# Substitutions in a minibinder against 3-dehydroquinate dehydratase

The target is 3-dehydroquinate dehydratase from Alphaproteobacteria.

Target sequence: MTDRERRTQPMHLAYVTTTARGATDRLLSEVATRLDAKGVRLAGVVQTNTECADNARCDMDLRVMPGPEVIRISQTLGTGSRGCRLDPGELERAVGLVSAALAEDPELLIVNKFGKHEADGRGFRPLIAEALARDIPVLLGVNGLNEERFLAFTEGAAVKLSPEPDALVDWVEKVRASRIQAA

Starting binder sequence: MTLEEAAARIVRVARERGYEVEAIARKRYPPRNVLSPHIVLRRGYIILKLEIENVDGDPDGPVRLFEFFYLPDPEETREARAFVRRVREALR

Predicted structure:
């Protein structure tokens, strides 16, 4: 088997972690807004979390790109529950919309979080892999608790970015400029 | 064999082994600008890409195949490699 048959994959995969709650979600939302304003064709999701202090509920919404759709992926729990419970059906609906968007050959896939679902092979993991296989750059949020497991999946190919909007935008513009396009 | 025939054989073997064809793109690489099909395949959580080209640009000559795996665990890698061996046999 020749070296070319086993050559290192050219992957444009970057991720960011943060220490403050919700900071990654706010960062990726800001970056998505800036990139859209620059005309970058985006696919993917960014997340907004809303806590209702008077009833201790947590609302998690995914803004699906491109377009205006927002999907509530949290469930209202019954009495006495604390924190958020994921609505698997709504999450899968979001995955389906982003999958359809990938067929339009976007310039970047943004996924708000590589989390427990993705580490278990569900959620957005297959979509991330498909984007990379199509040479579509991917930008991820990664929870620090999942960072080690995420890095194992990428076998060291992922680039960790400074959690600053300019760093993320600069990375995206650099990879856009460097992509090889076939006729 | 032509790259069109090679791609057709790859698709046939892939479908026999439960893979779906997610995409086929064609890309040219310098310096010879050889047109190379890029075939993205999926089976469950296994995502791989196969790139094919003719050796030395001979349009009816031998076919060289490159394989790429995306975010697989070790068992998925083993299964994908077994599949690629079947593809290589079909391209002989």
């Amino acid at each position: 088997m020749t070296d070319r048959e086993r050559r290192t994959q050219p992957m444009h995969l970057a991720y960011v972690t943060t220490t403050a709650r919700g900071a990654t979600d706010r960062l990726l939302s800001e970056v998505a807004t800036r990139l859209d304003a620059k005309g970058v064709r985006l696919a993917g999701v960014v997340q907004t979390n809303t806590e209702c202090a008077d009833n201790a509920r947590c609302d998690m919404d995914l803004r699906v790109m491109p377009g205006p759709e927002v999907i509530r992926i949290s469930q209202t729990l019954g009495t006495g529950s604390r924190g958020c419970r994921l609505d698997p059906g709504e999450l899968e609906r979001a995955v389906g919309l982003v999958s359809a968007a990938l067929a339009e050959d976007p310039e970047l896939l943004i996924v708000n979080k590589f989390g427990k679902h993705e580490a278990d092979g569900r959620g957005f993991r297959p979509l991330i892999a498909e984007a990379l296989a199509r040479d579509i750059p991917v930008l991820l949020g990664v929870n620090g608790l999942n960072e080690e497991r995420f890095l194992a999946f990428t076998e060291g190919a992922a680039v960790k970015l400074s959690p600053e909007p300019d760093a993320l935008v600069d990375w995206v513009e650099k990879v856009r400029a460097s992509r090889i396009q076939a006729a | 064999m032509t790259l069109e025939e090679a791609a057709a054989r790859i698709v046939r073997v892939a479908r026999e082994r439960g893979y779906e064809v997610e995409a086929i793109a064609r890309k040219r690489y310098p310096p010879r600008n050889v047109l190379s099909p890029h075939i993205v395949l999926r089976r469950g959580y296994i995502i791989l890409k196969l790139e094919i080209e003719n050796v030395d640009g001979d349009p009816d000559g031998p076919v060289r195949l490159f394989e790429f795996f995306y975010l697989p665990d070790p068992e998925e890698t083993r299964e994908a490699r077994a599949f690629v061996r079947r593809v290589r046999e079909a391209l002989r």

All structures and binding outcomes described here are computed, and none has been measured.

1. With the starting design as the baseline, the first substitution is Leu71 to Arg, in a binder loop. The leucine lies against the target's Ile128, Ala129, Leu132, Phe153 and Thr154, and its backbone hydrogen-bonds to target Arg125. The variant comes out behind in the prediction. It cannot be placed reliably on the target, probably because this largely hydrophobic patch offers a charged side chain little in return for the water it would shed.

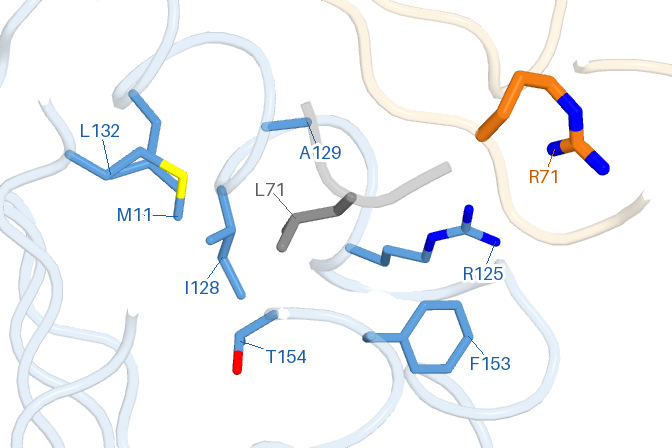
Leu71 to Arg, overlaid on the earlier pose, with the old side chain gray, the new one orange and target residues, including Ile128, Leu132 and Phe153, blue. Each close-up shows one of several predicted models, with close polar atoms joined by dashes; the text counts only contacts that most of the models share.

2. Next is Glu67 to Lys, on the binder's fourth strand, where the glutamate only grazes target Arg6. Computed binding goes down, and no dependable binding geometry emerges. A positive charge near that arginine may be unfavorable, though so faint a contact is thin evidence.

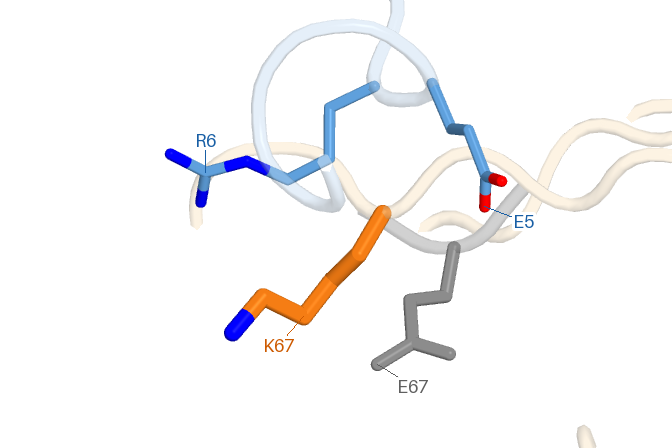
Glu67 to Lys, with target Glu5 and Arg6.

3. Lys49 to His alters a third-strand residue that forms a salt bridge with target Asp135 and a hydrogen bond to the backbone of target Ala133. The substitution is predicted to be damaging, and the binder's placement becomes uncertain. Histidine, shorter and mostly neutral, probably cannot take over both jobs.

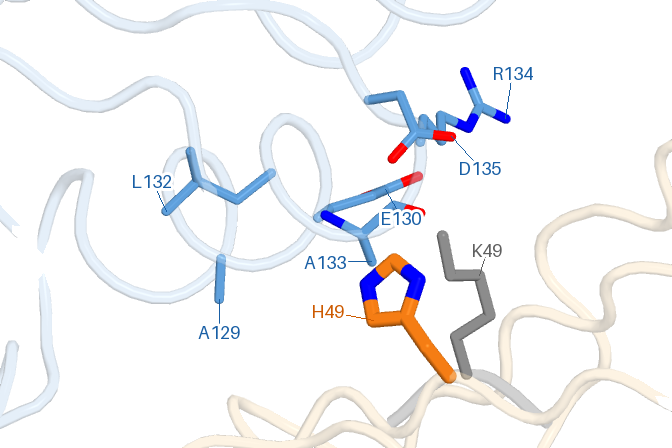
Lys49 to His, overlaid on the earlier pose, near target Ala133, Arg134 and Asp135.

4. Arg88 to Glu reverses a charge on the binder's second helix, at a position with no lasting target contact. Computed binding is essentially unchanged, so the baseline stays. The glutamate is equally uninvolved. Elsewhere, binder Arg64 and Phe66 engage target Asp3 while binder Arg32 approaches the like-charged target Arg6, effects that may offset each other.

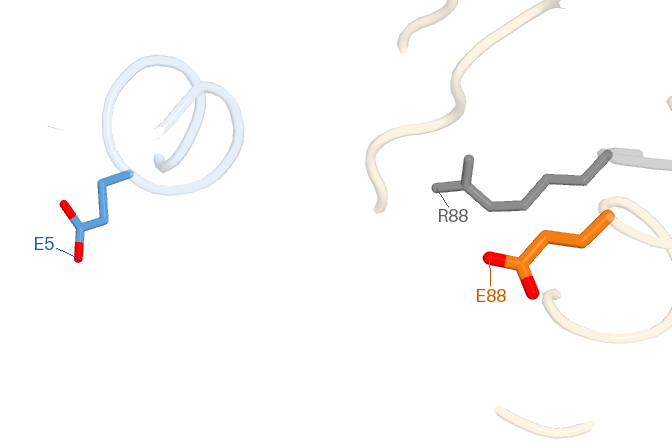
Arg88 to Glu, with target Glu5.

5. Tyr70 to Ala removes a fourth-strand ring that rests on target Ala129, Leu132 and Ala133. The loss is predicted to be tolerated, but is not carried forward. The binder sits differently, with Ala70 against target Thr154, Glu155 and Gly156, so this does not show that the ring is dispensable in the original arrangement.

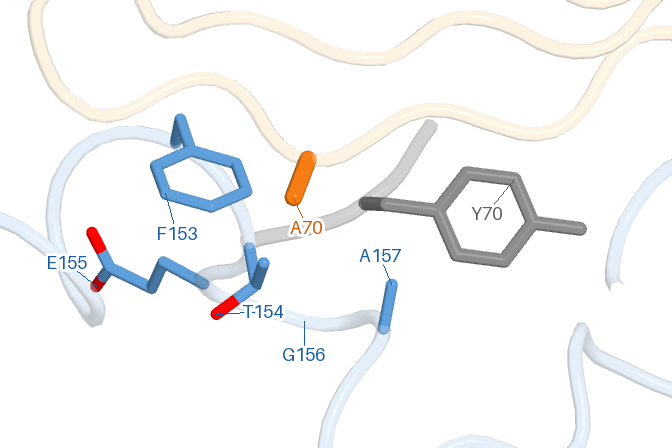
Tyr70 to Ala, with the old binder overlaid on the new pose, near target Thr154, Glu155 and Gly156.

6. Tyr45 to Ser shrinks a binder loop residue that leans on target Gly121 and Pro126. This variant comes out ahead in the prediction and becomes the baseline. The serine just brushes target Gly121 and Arg125, so added contact is not the explanation. A small side chain may simply be easier to accommodate here.

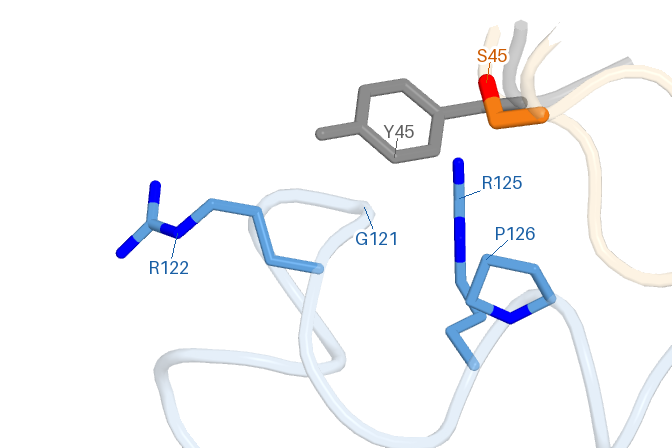
Tyr45 to Ser, beside target Gly121, Arg125 and Pro126.

7. On the binder's first strand, Glu22 to Arg replaces an acid lying close to another, target Glu130. Computed binding goes up sharply, and Arg22 joins Ser45 in the baseline. The arginine lies against Glu130 and forms a salt bridge with it, while binder Arg42 and Ser45 settle onto target Pro126 and Gly121, respectively. Turning repulsion into attraction is the likely source of the gain.

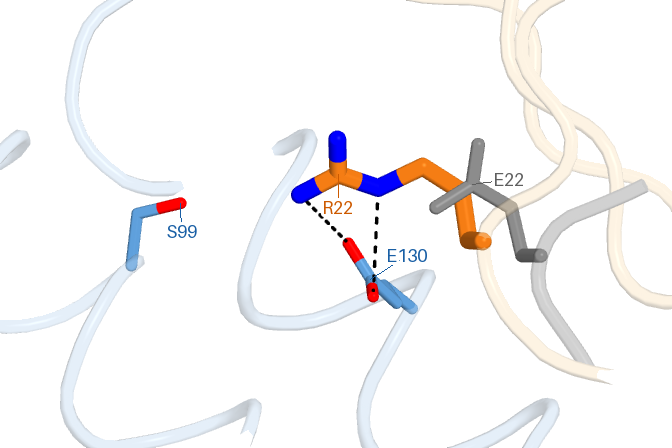
Glu22 to Arg, with target Ser99 and Glu130.

8. Ile47 to Trp enlarges a third-strand residue in contact with target Ala129 and Glu130. It is expected to hurt badly. The tryptophan also reaches target Ala133, but the binder shifts. Its Phe68 picks up target Pro10, while its Arg22, Ala23 and Arg42 lose their packing against target Glu130, Arg134 and Pro126. The indole seems to wedge neighboring residues away from the target helix.

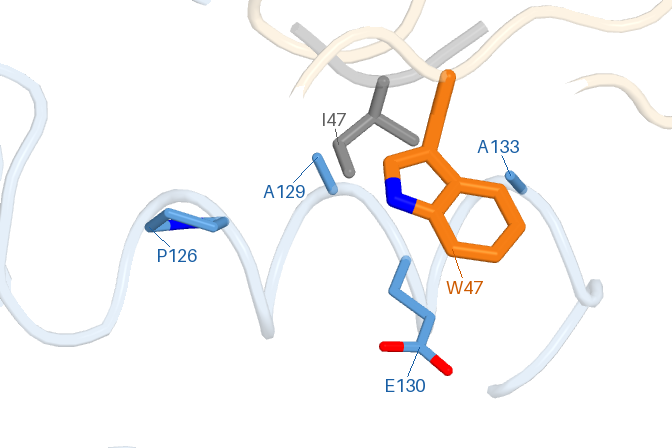
Ile47 to Trp, facing target Pro126, Ala129, Glu130 and Ala133.

9. This step is Arg64 to Tyr, on the fourth strand, where the arginine makes marginal contact with target Asp3. The prediction puts the variant level with the baseline, which keeps its arginine. The tyrosine rests on target Thr2, perhaps exchanging one minor contact near the chain's end for another.

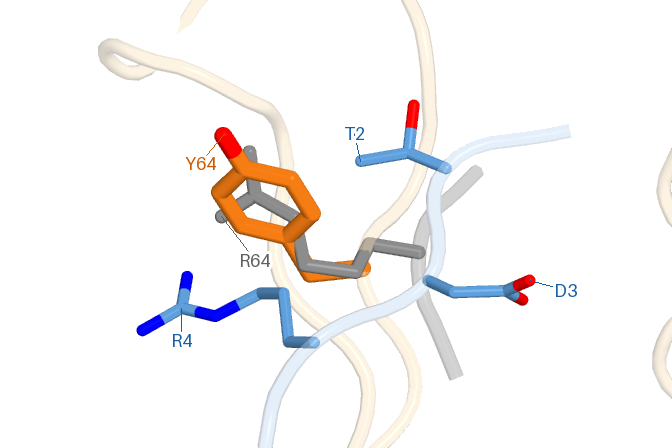
Arg64 to Tyr, near target Thr2, Asp3 and Arg4.

10. Glu67 to Ile returns to a fourth-strand residue that now has no persistent contact with the target. The variant falls behind in the prediction. The isoleucine only skims target Asp3, which explains little. Both replacements at this position remove a negative charge, so longer-range attraction to the target's arginine-rich N-terminal stretch may matter.

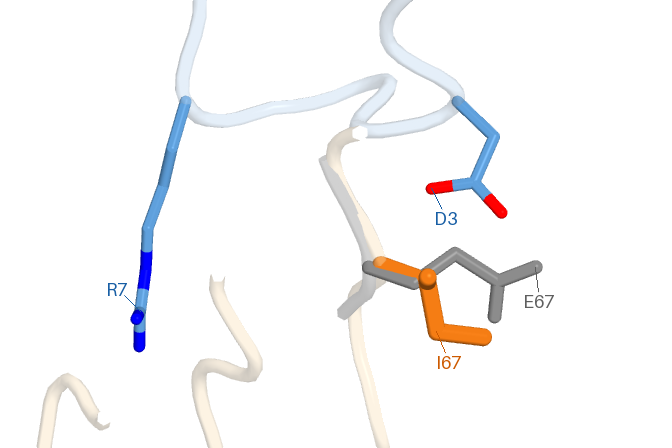
Glu67 to Ile, with target Asp3 and Arg7.

11. Ile47 to Val trims one carbon from the third-strand side chain lying on target Ala129 and Glu130. The substitution is predicted to be advantageous and enters the baseline. Valine keeps the Ala129 contact and gives up Glu130. It plausibly fits this space more comfortably, while retaining the branched shape that suits a strand.

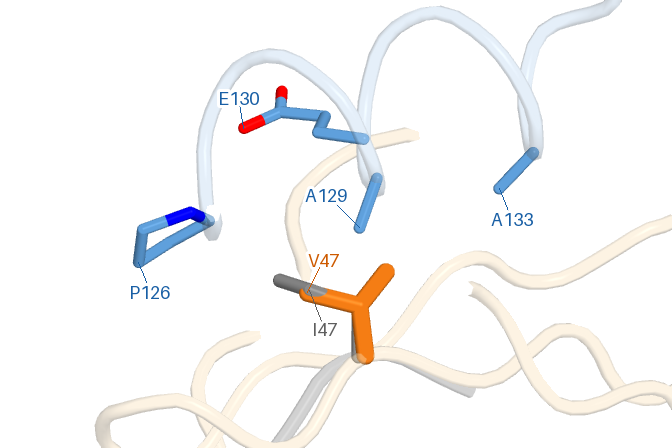
Ile47 to Val, facing target Pro126, Ala129, Glu130 and Ala133.

12. Arg42 to Tyr changes the second-strand residue that rests against target Pro126. Computed binding goes down steeply. The tyrosine still meets Pro126, and binder Val40 gains contact with target Arg134, so the packing does not account for the drop. Losing a flexible, positive side chain near target Glu130 is one possible cause.

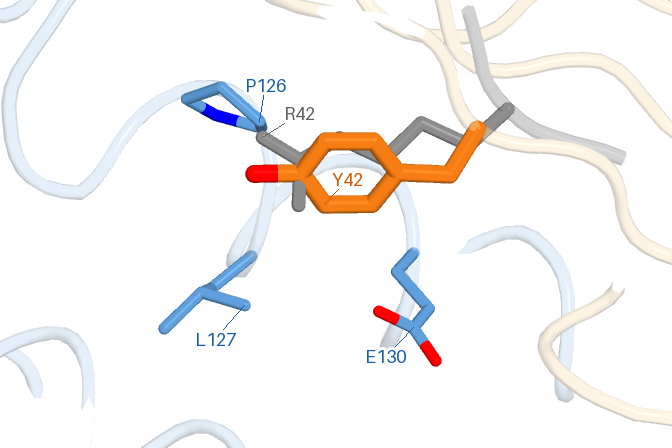
Arg42 to Tyr, beside target Pro126, Leu127 and Glu130.

13. Tyr29 to Thr takes a ring off the first strand, where it has only a glancing contact with target Arg6. The prediction hardly moves, and the baseline is retained. Threonine makes no sustained contact, although binder Val47 now reaches target Pro126. The ring appears to contribute little.

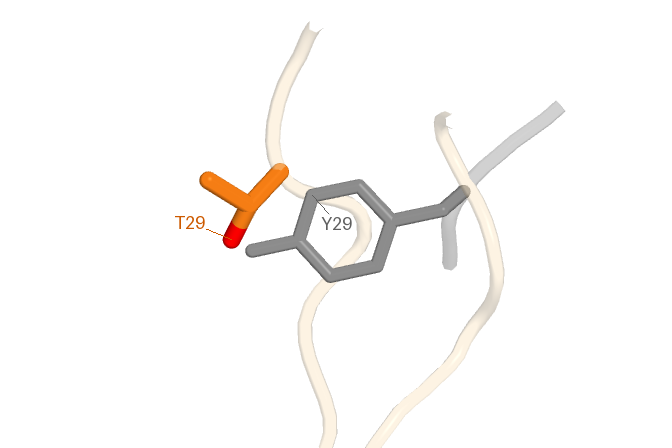
Tyr29 to Thr, with the old binder overlaid on the new pose and no target residue near enough to draw.

14. Val47 to Ala further shortens the third-strand residue sitting on target Ala129. This is expected to hurt. Alanine still touches Ala129, binder Val40 meets target Arg134, and binder Arg42 gains a salt bridge with target Glu130, so the contacts alone would suggest otherwise. Taken with isoleucine and tryptophan, the result points to a size optimum at valine, with alanine filling too little space.

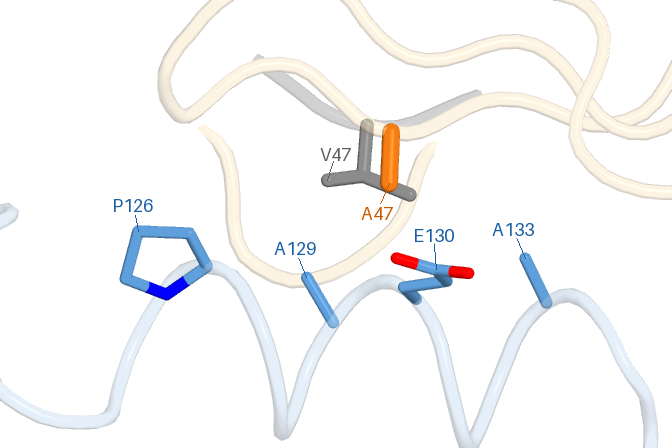
Val47 to Ala, facing target Pro126, Ala129, Glu130 and Ala133.

15. Ala23 to Gln lengthens a first-strand residue that touches target Arg134. The substitution is predicted to be neutral and is not kept. Glutamine makes the same contact, and its amide apparently finds no useful partner.

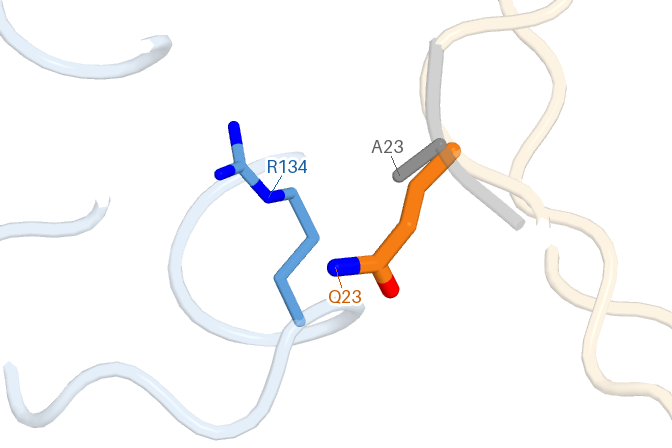
Ala23 to Gln, next to target Arg134.

16. Leu71 to Ser revisits the binder loop residue that covers target Ile128, Leu132, Phe153 and Thr154 and hydrogen-bonds through its backbone to target Arg125. The variant comes out far behind in the prediction. Serine holds no stable contact, and although new contacts form elsewhere, binder Arg42, Ser45 and Lys49 let go of target Pro126, Gly121 and Gln9, respectively. Together with the arginine result, this suggests that a hydrophobic side chain here anchors the wider interface.

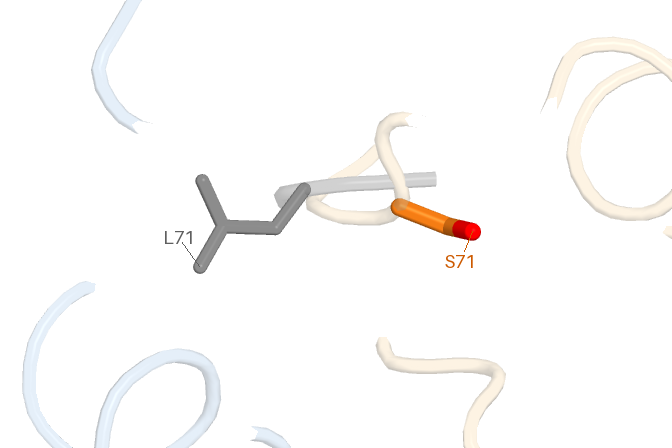
Leu71 to Ser, with the old binder overlaid on the new pose and no target residue within drawing range.

17. Glu53 to Asp shortens a third-strand acid that scarcely reaches target Arg6. Computed binding stays about where it is, as does the baseline. Aspartate makes no regular contact, and with the charge preserved there is probably little to lose.

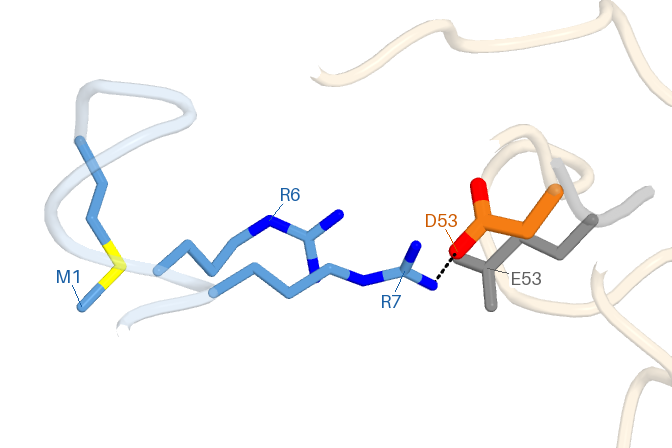
Glu53 to Asp, with target Met1, Arg6 and Arg7.

18. Ser45 to Gln extends the binder loop residue tucked against target Gly121. Computed binding goes down, so serine stays. Glutamine makes only light contact with target Gly121, Arg125 and Pro126. Since tyrosine also trails serine, small size seems to matter more here than polarity alone.

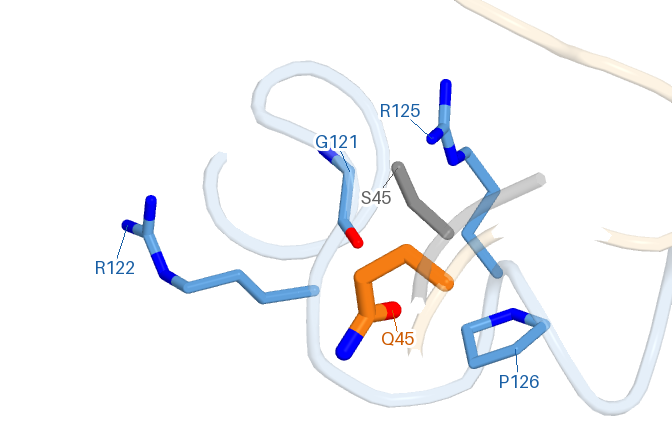
Ser45 to Gln, beside target Gly121, Arg125 and Pro126.

The best design of the series combines Tyr45 to Ser, Glu22 to Arg and Ile47 to Val. It comes out far ahead of the starting binder in the prediction, and its interface is modelled with confidence.

Final binder sequence: MTLEEAAARIVRVARERGYEVRAIARKRYPPRNVLSPHIVLRRGSIVLKLEIENVDGDPDGPVRLFEFFYLPDPEETREARAFVRRVREALR

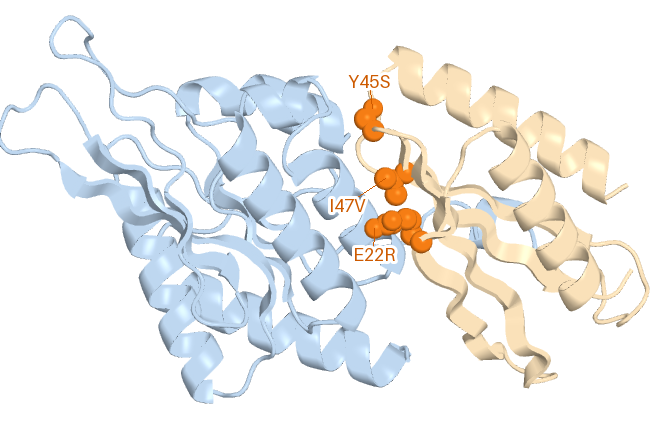
The whole final complex, with the target pale blue, the binder pale orange and the side chains that differ from the start as orange spheres.

Against this target, the predictions favor a binder that lays its sheet on the helix running from Arg125 to Arg134. They favor a hydrophobic anchor, binder Leu71, on target Ile128, Leu132, Phe153 and Thr154. They also favor long, positive side chains on the binder: Arg22 paired with target Glu130, Lys49 reaching target Asp135 and the Ala133 backbone, and Arg42 over target Pro126. Where the surfaces come close, modest size does best, with binder Val47 on target Ala129 and binder Ser45 on target Gly121.

Binder Tyr70 adds packing along the helix, though alanine is tolerated in a different pose. Salt bridges from binder Lys27 to target Asp135 and from binder Glu76 to target Arg125 also appear in the model, as does packing by binder Val40, Phe66 and Phe68, but no step tests them. Binder positions 23, 29, 53, 64 and 88 each tolerate the one replacement tried.

The predictions argue against an acid at binder position 22, a charged or small polar residue at 71, histidine at 49, tyrosine at 42, bulk at 45, a side chain larger or smaller than valine at 47, and removal of the acid at 67.